The target was the Pvc16 N-terminal domain-containing protein from Actinomycetes. Its binding site combined helical segments and neighbouring loops, with nonpolar side chains set among charged and polar ones.

Target sequence: MLIPAVEDALELYLRRTLPLTDDIGDISFDPPSGTWSAQVNRITVNAFLYAVARSSQPPRSSAPRAAADGTIERRAPLPLVQFSYLVSAWAGSVRDEHQLLGEVLTRLLAIQVLPEWAVETELSSSIQVALATDEMNRPRDLWGALGGGLKASFTLLVTVASDAYDWETASTSVAELSARTSAKPRTEPAGAQAWGTDTPKPTSSQTPDAQPPPESAASGR

Starting minibinder, 66 residues: SRRRLRRRIRRRFRRIMLGDGEDDPDYEPLSKNEQFEAWKLFSRLREENPGLTDKEAVEEWIRRDQ

Predicted complex (target, then binder):
């Protein structure tokens, strides 16, 4: 399940890197309504999914794969989907909330994709993360709709391949196809070429590890 | 006070990470302010003890903070 898998991965990444273990605080995906906020008893990072859209990135191609019986399986390029999360931090004072929010921001800016160790469910692509640029949804509209006062927050954009298409068996194996085409070559449509390869995940220099982030001597952000 | 805060944080860590005092009827959960201070302390312990697990780092701190 795509959305729960993304949220489980976001939670594991943030719990490990902040750190924010279960014994110290919460990560919540609930709408941060006035009712929800009144019930918050622990320091909390909230990530509220408020939009799902098709990404403008090209569909994700998958390299052909061999089945156990020697047949070749192919899959049409997967449309990418984009999730928009409103991220906020909850603590006992505004200063503490800003400090926690800033650490969340720093951990998410440090990466372009969630590291493999955070993704425990098999997915068809890596999970890309990016912050929304300054002209994204106005937070006033979102917070107003939630019934709360405007709160310091940012929008996290998550992009991942959809599960729109299944693997399909080619009509024959490459060996059988070669034998048939040797007898009478045909002009094949360009769609006979591979649909591409999975985008590689960033190297370890681009992905955060399980090690803690540096204590922030990084003033200001 | 700061000494009371550290004692409450120590009790929380013992209870949750080490399993001590889980049956204490007088246990009071940390407030949000106390949790934030616990978060800062735990972040520092992890940074200072990169070769230890979280449980080991907490055990070492409890022993030294006595």
């Amino acid at each position: 399940m795509l959305i729960p898998a993304v949220e489980d991965a976001l939670e594991l990444y943030l719990r490990r890197t902040l750190p924010l273990t279960d014994d110290i605080g919460d990560i919540s995906f609930d709408p941060p309504s006035g009712t929800w906020s009144a019930q918050v008893n622990r320091i909390t990072v909230n990530a509220f999914l408020y939009a799902v859209a098709r990404s403008s990135q090209p569909p994700r191609s998958s390299a052909p794969r061999a089945a156990a019986d020697g047949t070749i399986e192919r899959r049409a390029p997967l449309p990418l989907v984009q999730f928009s999360y409103l991220v906020s931090a909850w603590a006992g004072s505004v200063r503490d909330e800003h400090q926690l929010l800033g650490e969340v921001l720093t951990r998410l800016l440090a990466i372009q994709v969630l590291p493999e160790w955070a993704v425990e469910t098999e997915l068809s692509s890596s999970i890309q993360v990016a912050l929304a640029t300054d002209e994204m949804n106005r937070p006033r509209d979102l917070w107003g709709a939630l019934g709360g006062g405007l709160k310091a927050s940012f929008t996290l954009l998550v992009t991942v391949a959809s599960d729109a298409y299944d693997w399909e068996t080619a009509s024959t194996s490459v060996a059988e196809l070669s034998a048939r085409t040797s007898a009478k070559p045909r002009t094949e449509p360009a769609g006979a070429q591979a649909w591409g390869t999975d985008t590689p995940k960033p190297t370890s220099s681009q992905t955060p590890d399980a090690q803690p982030p540096p204590e922030s001597a990084a003033s200001g952000r | 006070s700061r000494r009371r805060l550290r004692r409450r944080i120590r009790r929380r860590f013992r209870r949750i990470m080490l399993g001590d005092g889980e049956d204490d009827p007088d246990y009071e959960p940390l407030s949000k302010n106390e949790q934030f201070e616990a978060w800062k302390l735990f972040s520092r312990l992890r940074e200072e003890n990169p070769g230890l697990t979280d449980k080991e780092a907490v055990e070492e701190w409890i022993r030294r903070d006595q």

The target's helices contributed Arg16, Leu18, Asp96, Gln99, Leu100 and Glu103 to the site, and its loops contributed Pro19 to Thr21, Asp23, Ile24, Val40 to Ile43 and Ala91 to Ser93. The binder's first helix lay beside target Asp23 and Ile24, while its second helix made most of the contacts. All structures and effects described here were computed, not measured in experiments. Each variant was made from, and compared with, the baseline, meaning the best design up to that point.

As a result of R12Y and S43R together, predicted affinity toward the target rose greatly. In the binder's second helix, Ser43 had only grazed target Leu18 and Pro19, whereas Arg43 lay against Pro19 and formed a salt bridge with Glu103, despite the nearby positive charge of target Arg107. In the first helix, Arg12 had hydrogen-bonded to the backbone of target Asp23 but sat near the like-charged target Arg42; Tyr12 only brushed Asp23 and Ile24. The new charge pair and relief of repulsion may both have helped, but their shares could not be separated. This variant became the baseline.

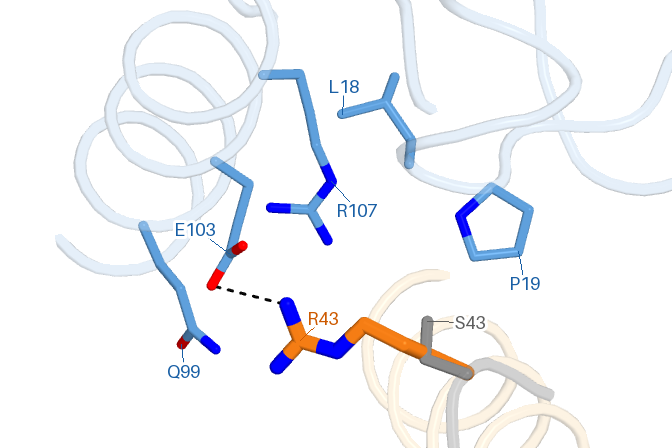
S43R is shown with the old side chain in gray, the new one in orange, and target residues including Pro19, Glu103 and Arg107 in blue. Throughout, dashed lines are the polar contacts of just the one model drawn; only those that persist from model to model count as bonds in the text.

After Q35K and F36Y, binding to the target was predicted to be sharply reduced. In the second helix, Gln35 had hydrogen-bonded to the backbone of target Asn41 and rested against Arg42, while binder Phe36 had nestled among target Ile43, Asp96, Gln99 and Leu100. The variant could not be placed reliably on the target, leaving no new contacts to interpret, and the baseline was retained.

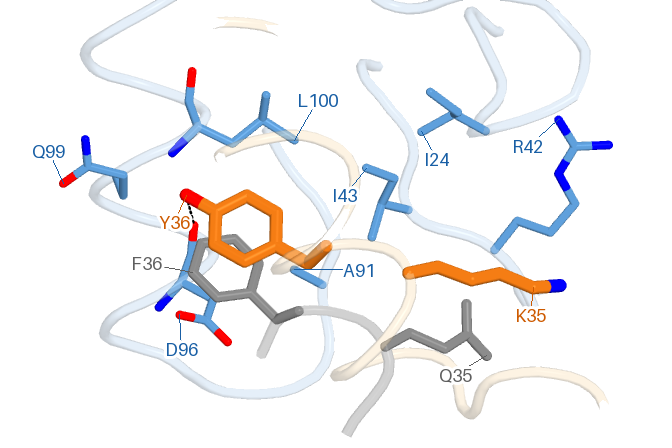
Q35K and F36Y are shown with target residues including Arg42, Ile43, Asp96 and Gln99.

Against the target, I16V made for a better predicted binder. Ile16, in the first helix, had pressed against target Asp23, which the shorter valine hardly reached, and binder Met17 now met target Ile24. Trimming a nonpolar group beside a carboxylate may have let the neighbouring methionine settle onto a nonpolar partner. The substitution was carried forward.

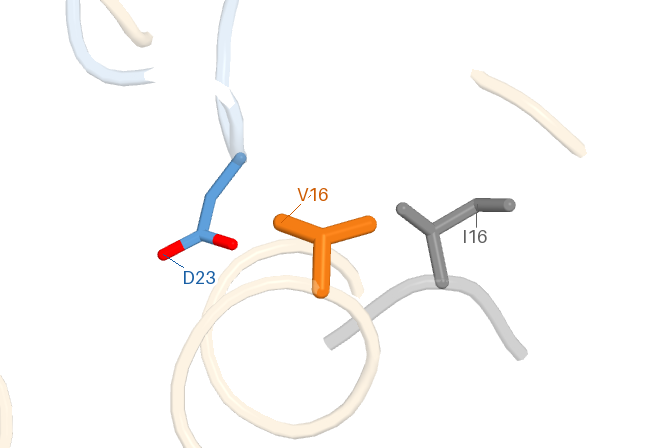
I16V is shown beside target Asp23.

The computed effect of R43Y and R46N, both in the second helix, was about neutral. Binder Tyr43 exchanged the salt bridge to target Glu103 and the Pro19 contact for packing against Leu18 and Glu103 and hydrogen bonds to Glu103 and Arg107. Binder Asn46 still touched target Pro19 but lacked the arginine's hydrogen bond to the backbone of target Arg16. Gains and losses may have cancelled, and neither substitution was kept.

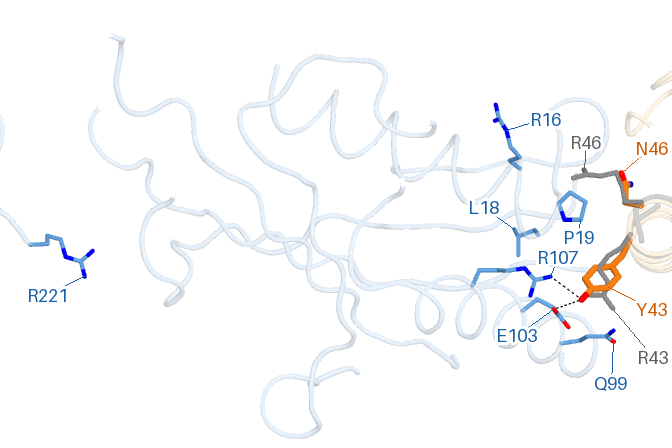
R43Y and R46N are shown with target residues including Arg16, Leu18, Pro19, Glu103 and Arg107.

As a result of K32T, predicted affinity was neither appreciably gained nor lost. Lys32, in the second helix, had hydrogen-bonded to the backbone of target Val40 and lain along Asn41, Ala91 and Gly92. Threonine kept only the Ala91 and Gly92 contacts, while binder Phe13 gained one with target Ile24. The lysine's charge and hydrogen bond therefore appeared dispensable. The baseline did not change.

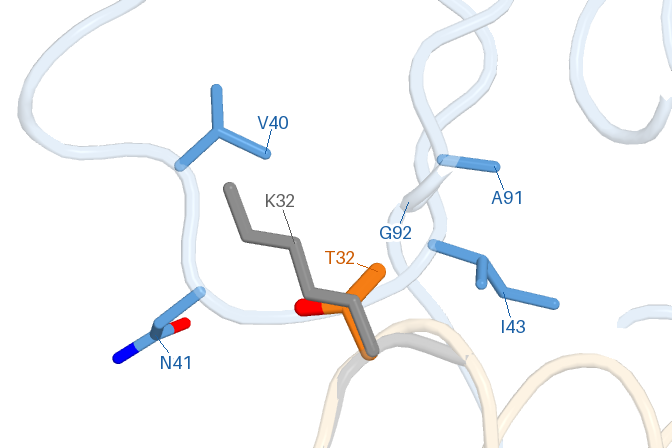
K32T is shown with target Val40, Asn41, Ile43, Ala91 and Gly92.

After E22L, modelled binding was essentially unchanged. Position 22 lay in a binder loop, where neither glutamate nor leucine made lasting contact with the target. This probably explained why exchanging a charge for a nonpolar group mattered so little, and the substitution was not adopted.

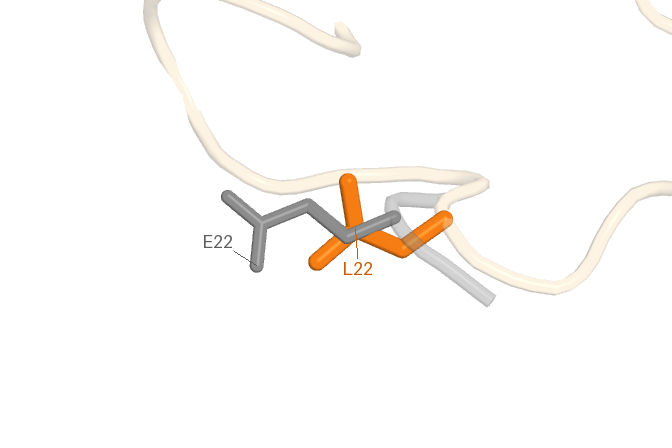
E22L is shown with no target residue near enough to be drawn.

T53S made for a binder of about the same predicted strength. This loop position did not steadily engage the target with or without the threonine's methyl group. Elsewhere, binder Trp39 picked up a contact with target Leu18 to no evident benefit, and the baseline stood.

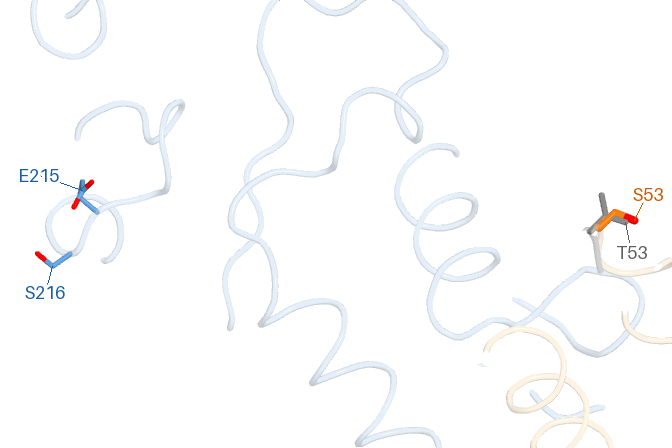
T53S is shown with target Glu215 and Ser216.

The predicted effect of F36N on binding was strongly negative. The ring of binder Phe36 had fitted against target Ile43, Asp96 and Gln99, and with asparagine in its place no dependable bound arrangement emerged. A small polar amide presumably could not replace the broad surface that the ring offered to the isoleucine and to the carbon portions of the two polar side chains. Phe36 was retained.

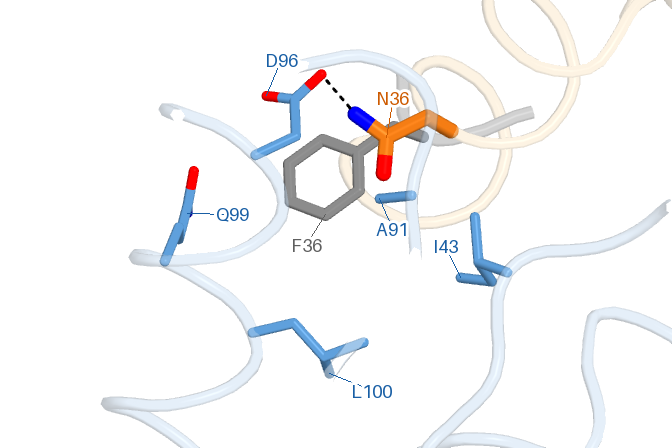
F36N is shown with target Ile43, Ala91, Asp96, Gln99 and Leu100.

As a result of F42Q, a great deal of predicted affinity was lost. Phe42, in the second helix, had covered Pro19, Thr21 and Ile24 of a target loop; glutamine offered only a hydrogen bond to Thr21. Binder Met17 also parted from target Ile24. New hydrogen bonds from binder Tyr12 and Gln35 to the target backbone apparently did not repay the lost nonpolar packing, and the variant was set aside.

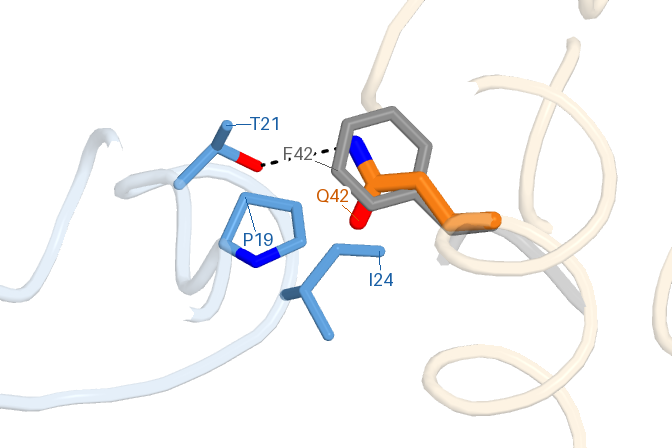
F42Q is shown with target Pro19, Thr21 and Ile24.

After M17Y, computed binding was greatly reduced. Met17, in the first helix, had rested on target Asp23 and Ile24, whereas tyrosine hydrogen-bonded to Thr21 instead. Binder Phe42 lost its own contact with target Ile24. The rigid ring may have disturbed a patch that the flexible methionine could share with Phe42, and the baseline kept Met17.

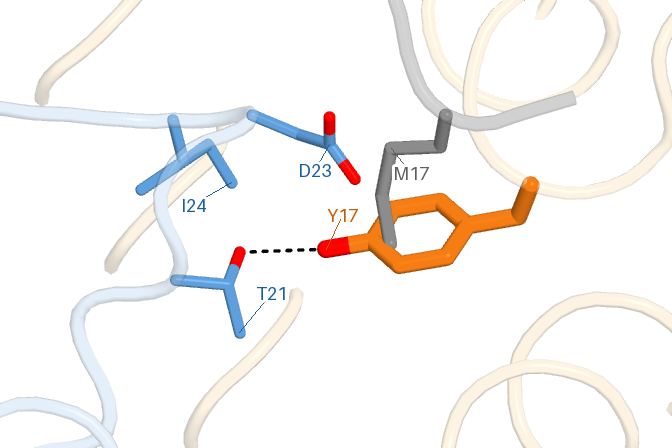
M17Y is shown with target Thr21, Asp23 and Ile24.

Against the target, F42M made for a far worse predicted binder. Methionine preserved the contact with target Ile24 but not those with Pro19 and Thr21. Binder Met17 again left target Ile24, and binder Lys32 lost target Ala91 and Gly92. Taken with F42Q, this suggested that nonpolar character alone was insufficient and that the width of the ring mattered, consistent with the tendency of aromatic rings to stack on proline. The substitution was discarded.

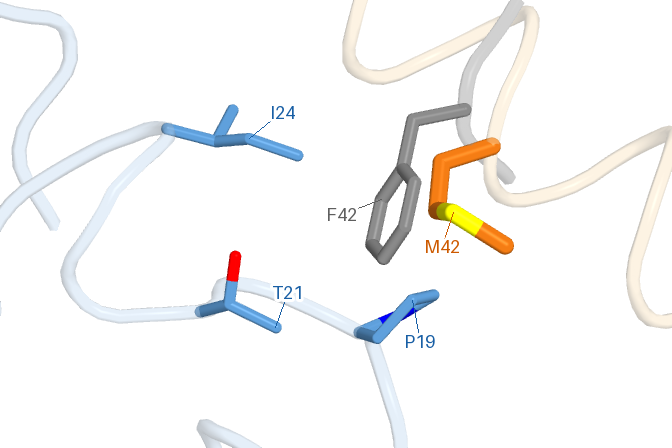
F42M is shown with target Pro19, Thr21 and Ile24.

The modelled effect of Q35T and R46W together was strongly negative. Binder Thr35 hydrogen-bonded to the target backbone at Ile43 instead of Asn41 and leaned on Arg42. Binder Trp46 stayed against target Pro19 but lost the hydrogen bond to the Arg16 backbone. That bond had also been absent from the roughly neutral variant containing R46N, so its loss was not a sure explanation. The bulk of tryptophan or the poor fit of threonine to a helix may have contributed, but neither was tested alone. Both were dropped.

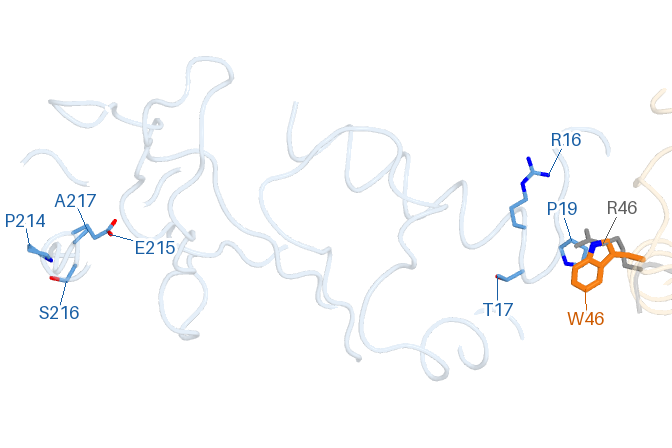
R46W is shown with target residues including Arg16, Thr17 and Pro19.

As a result of Y12I, predicted affinity fell steeply. Binder Tyr12 had only skimmed target Asp23 and Ile24, whereas isoleucine sat directly against Asp23, and binder Met17 lost contact with both. As with Ile16 in the same binder helix, a branched nonpolar group against the aspartate may have displaced the methionine, although the contacts did not fully explain so large an effect. Tyr12 remained in the baseline.

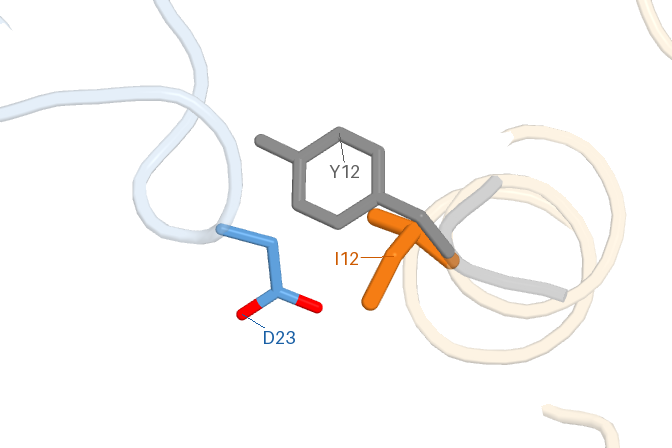
Y12I is shown beside target Asp23, with the old binder superimposed on the new pose.

After F36Y alone, binding was predicted to be much weaker. Tyrosine kept the phenylalanine's contacts with target Ile43, Asp96 and Gln99 and added a hydrogen bond to Gln99. However, binder Arg46 lost its bond to the target Arg16 backbone, and binder Lys32 left target Gly92. Accommodating the hydroxyl may have cost hydration or shifted the helix. This substitution, which was not kept, could thus have accounted for the earlier loss when paired with Q35K.

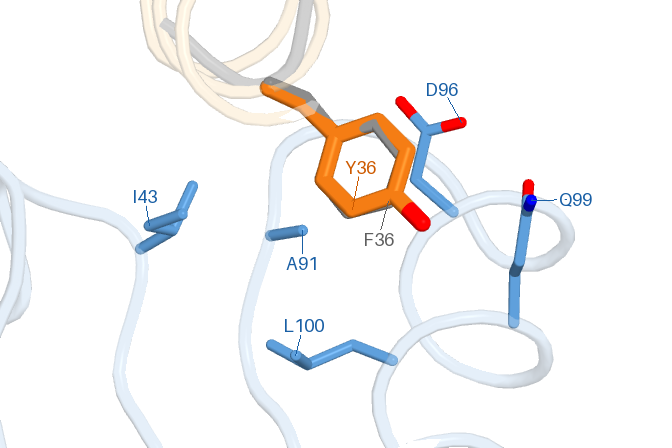
F36Y is shown with target Ile43, Ala91, Asp96, Gln99 and Leu100.

Against the target, K32L made for a better binder in the model. Leucine gave up the hydrogen bond to the backbone of target Val40, held the contacts with Asn41, Ala91 and Gly92, and added Arg42 and Ile43. Since the smaller threonine had been neutral here, the gain plausibly came from filling the space between the two target loops rather than from merely removing the charge. The substitution was carried forward.

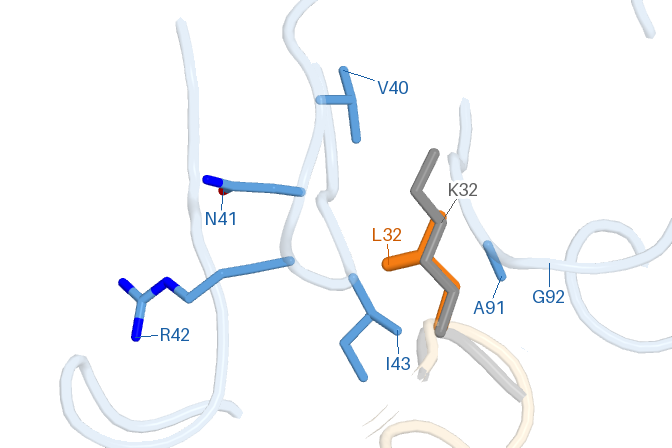
K32L is shown with target Val40, Asn41, Arg42, Ile43, Ala91 and Gly92.

The best design overall combined R12Y, I16V, K32L and S43R. It was predicted to bind far better than the starting design, and its interface was modelled with confidence.

Final sequence: SRRRLRRRIRRYFRRVMLGDGEDDPDYEPLSLNEQFEAWKLFRRLREENPGLTDKEAVEEWIRRDQ

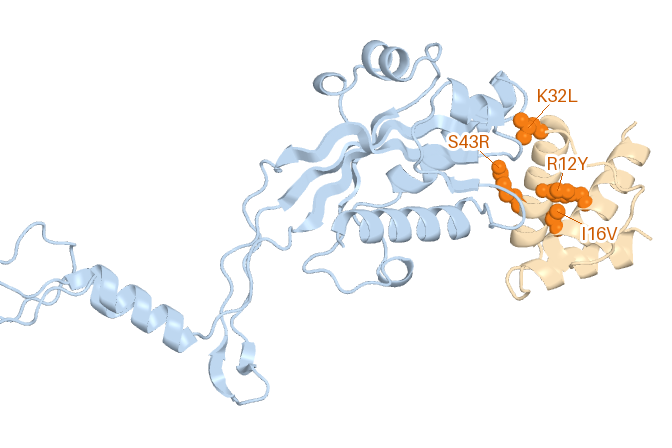
The final complex is shown with the target in pale blue, the binder in pale orange, and side chains that differ from the start as orange spheres.

Overall, the predictions favored a binder whose second helix presented a largely nonpolar face: leucine at position 32 between two target loops, phenylalanine at 36 against target Ile43, Asp96 and Gln99, and phenylalanine at 42 across target Pro19, Thr21 and Ile24. Binder Trp39, never varied, lay between the two rings, bonding to the target Pro19 backbone and contacting Leu20, Ile24, Ile43, Leu100 and Glu103. Polar contacts came from binder Gln35 and Arg46 to the target backbone and from binder Arg43 to target Glu103, although the binder pair Tyr43 and Asn46 served about as well as the two arginines.

In the first helix, the predictions favored tyrosine at 12, the small valine at 16 and a flexible methionine at 17 that reached target Ile24. They disfavored isoleucine at 12, tyrosine at 17, removal of the ring at 36 or 42, a ring hydroxyl at 36, and Thr35 combined with Trp46, while the loop substitutions at 22 and 53 made little difference. At binder positions 17, 36 and 42, a well-fitted nonpolar side chain was predicted to bind better than a replacement offering a new hydrogen bond.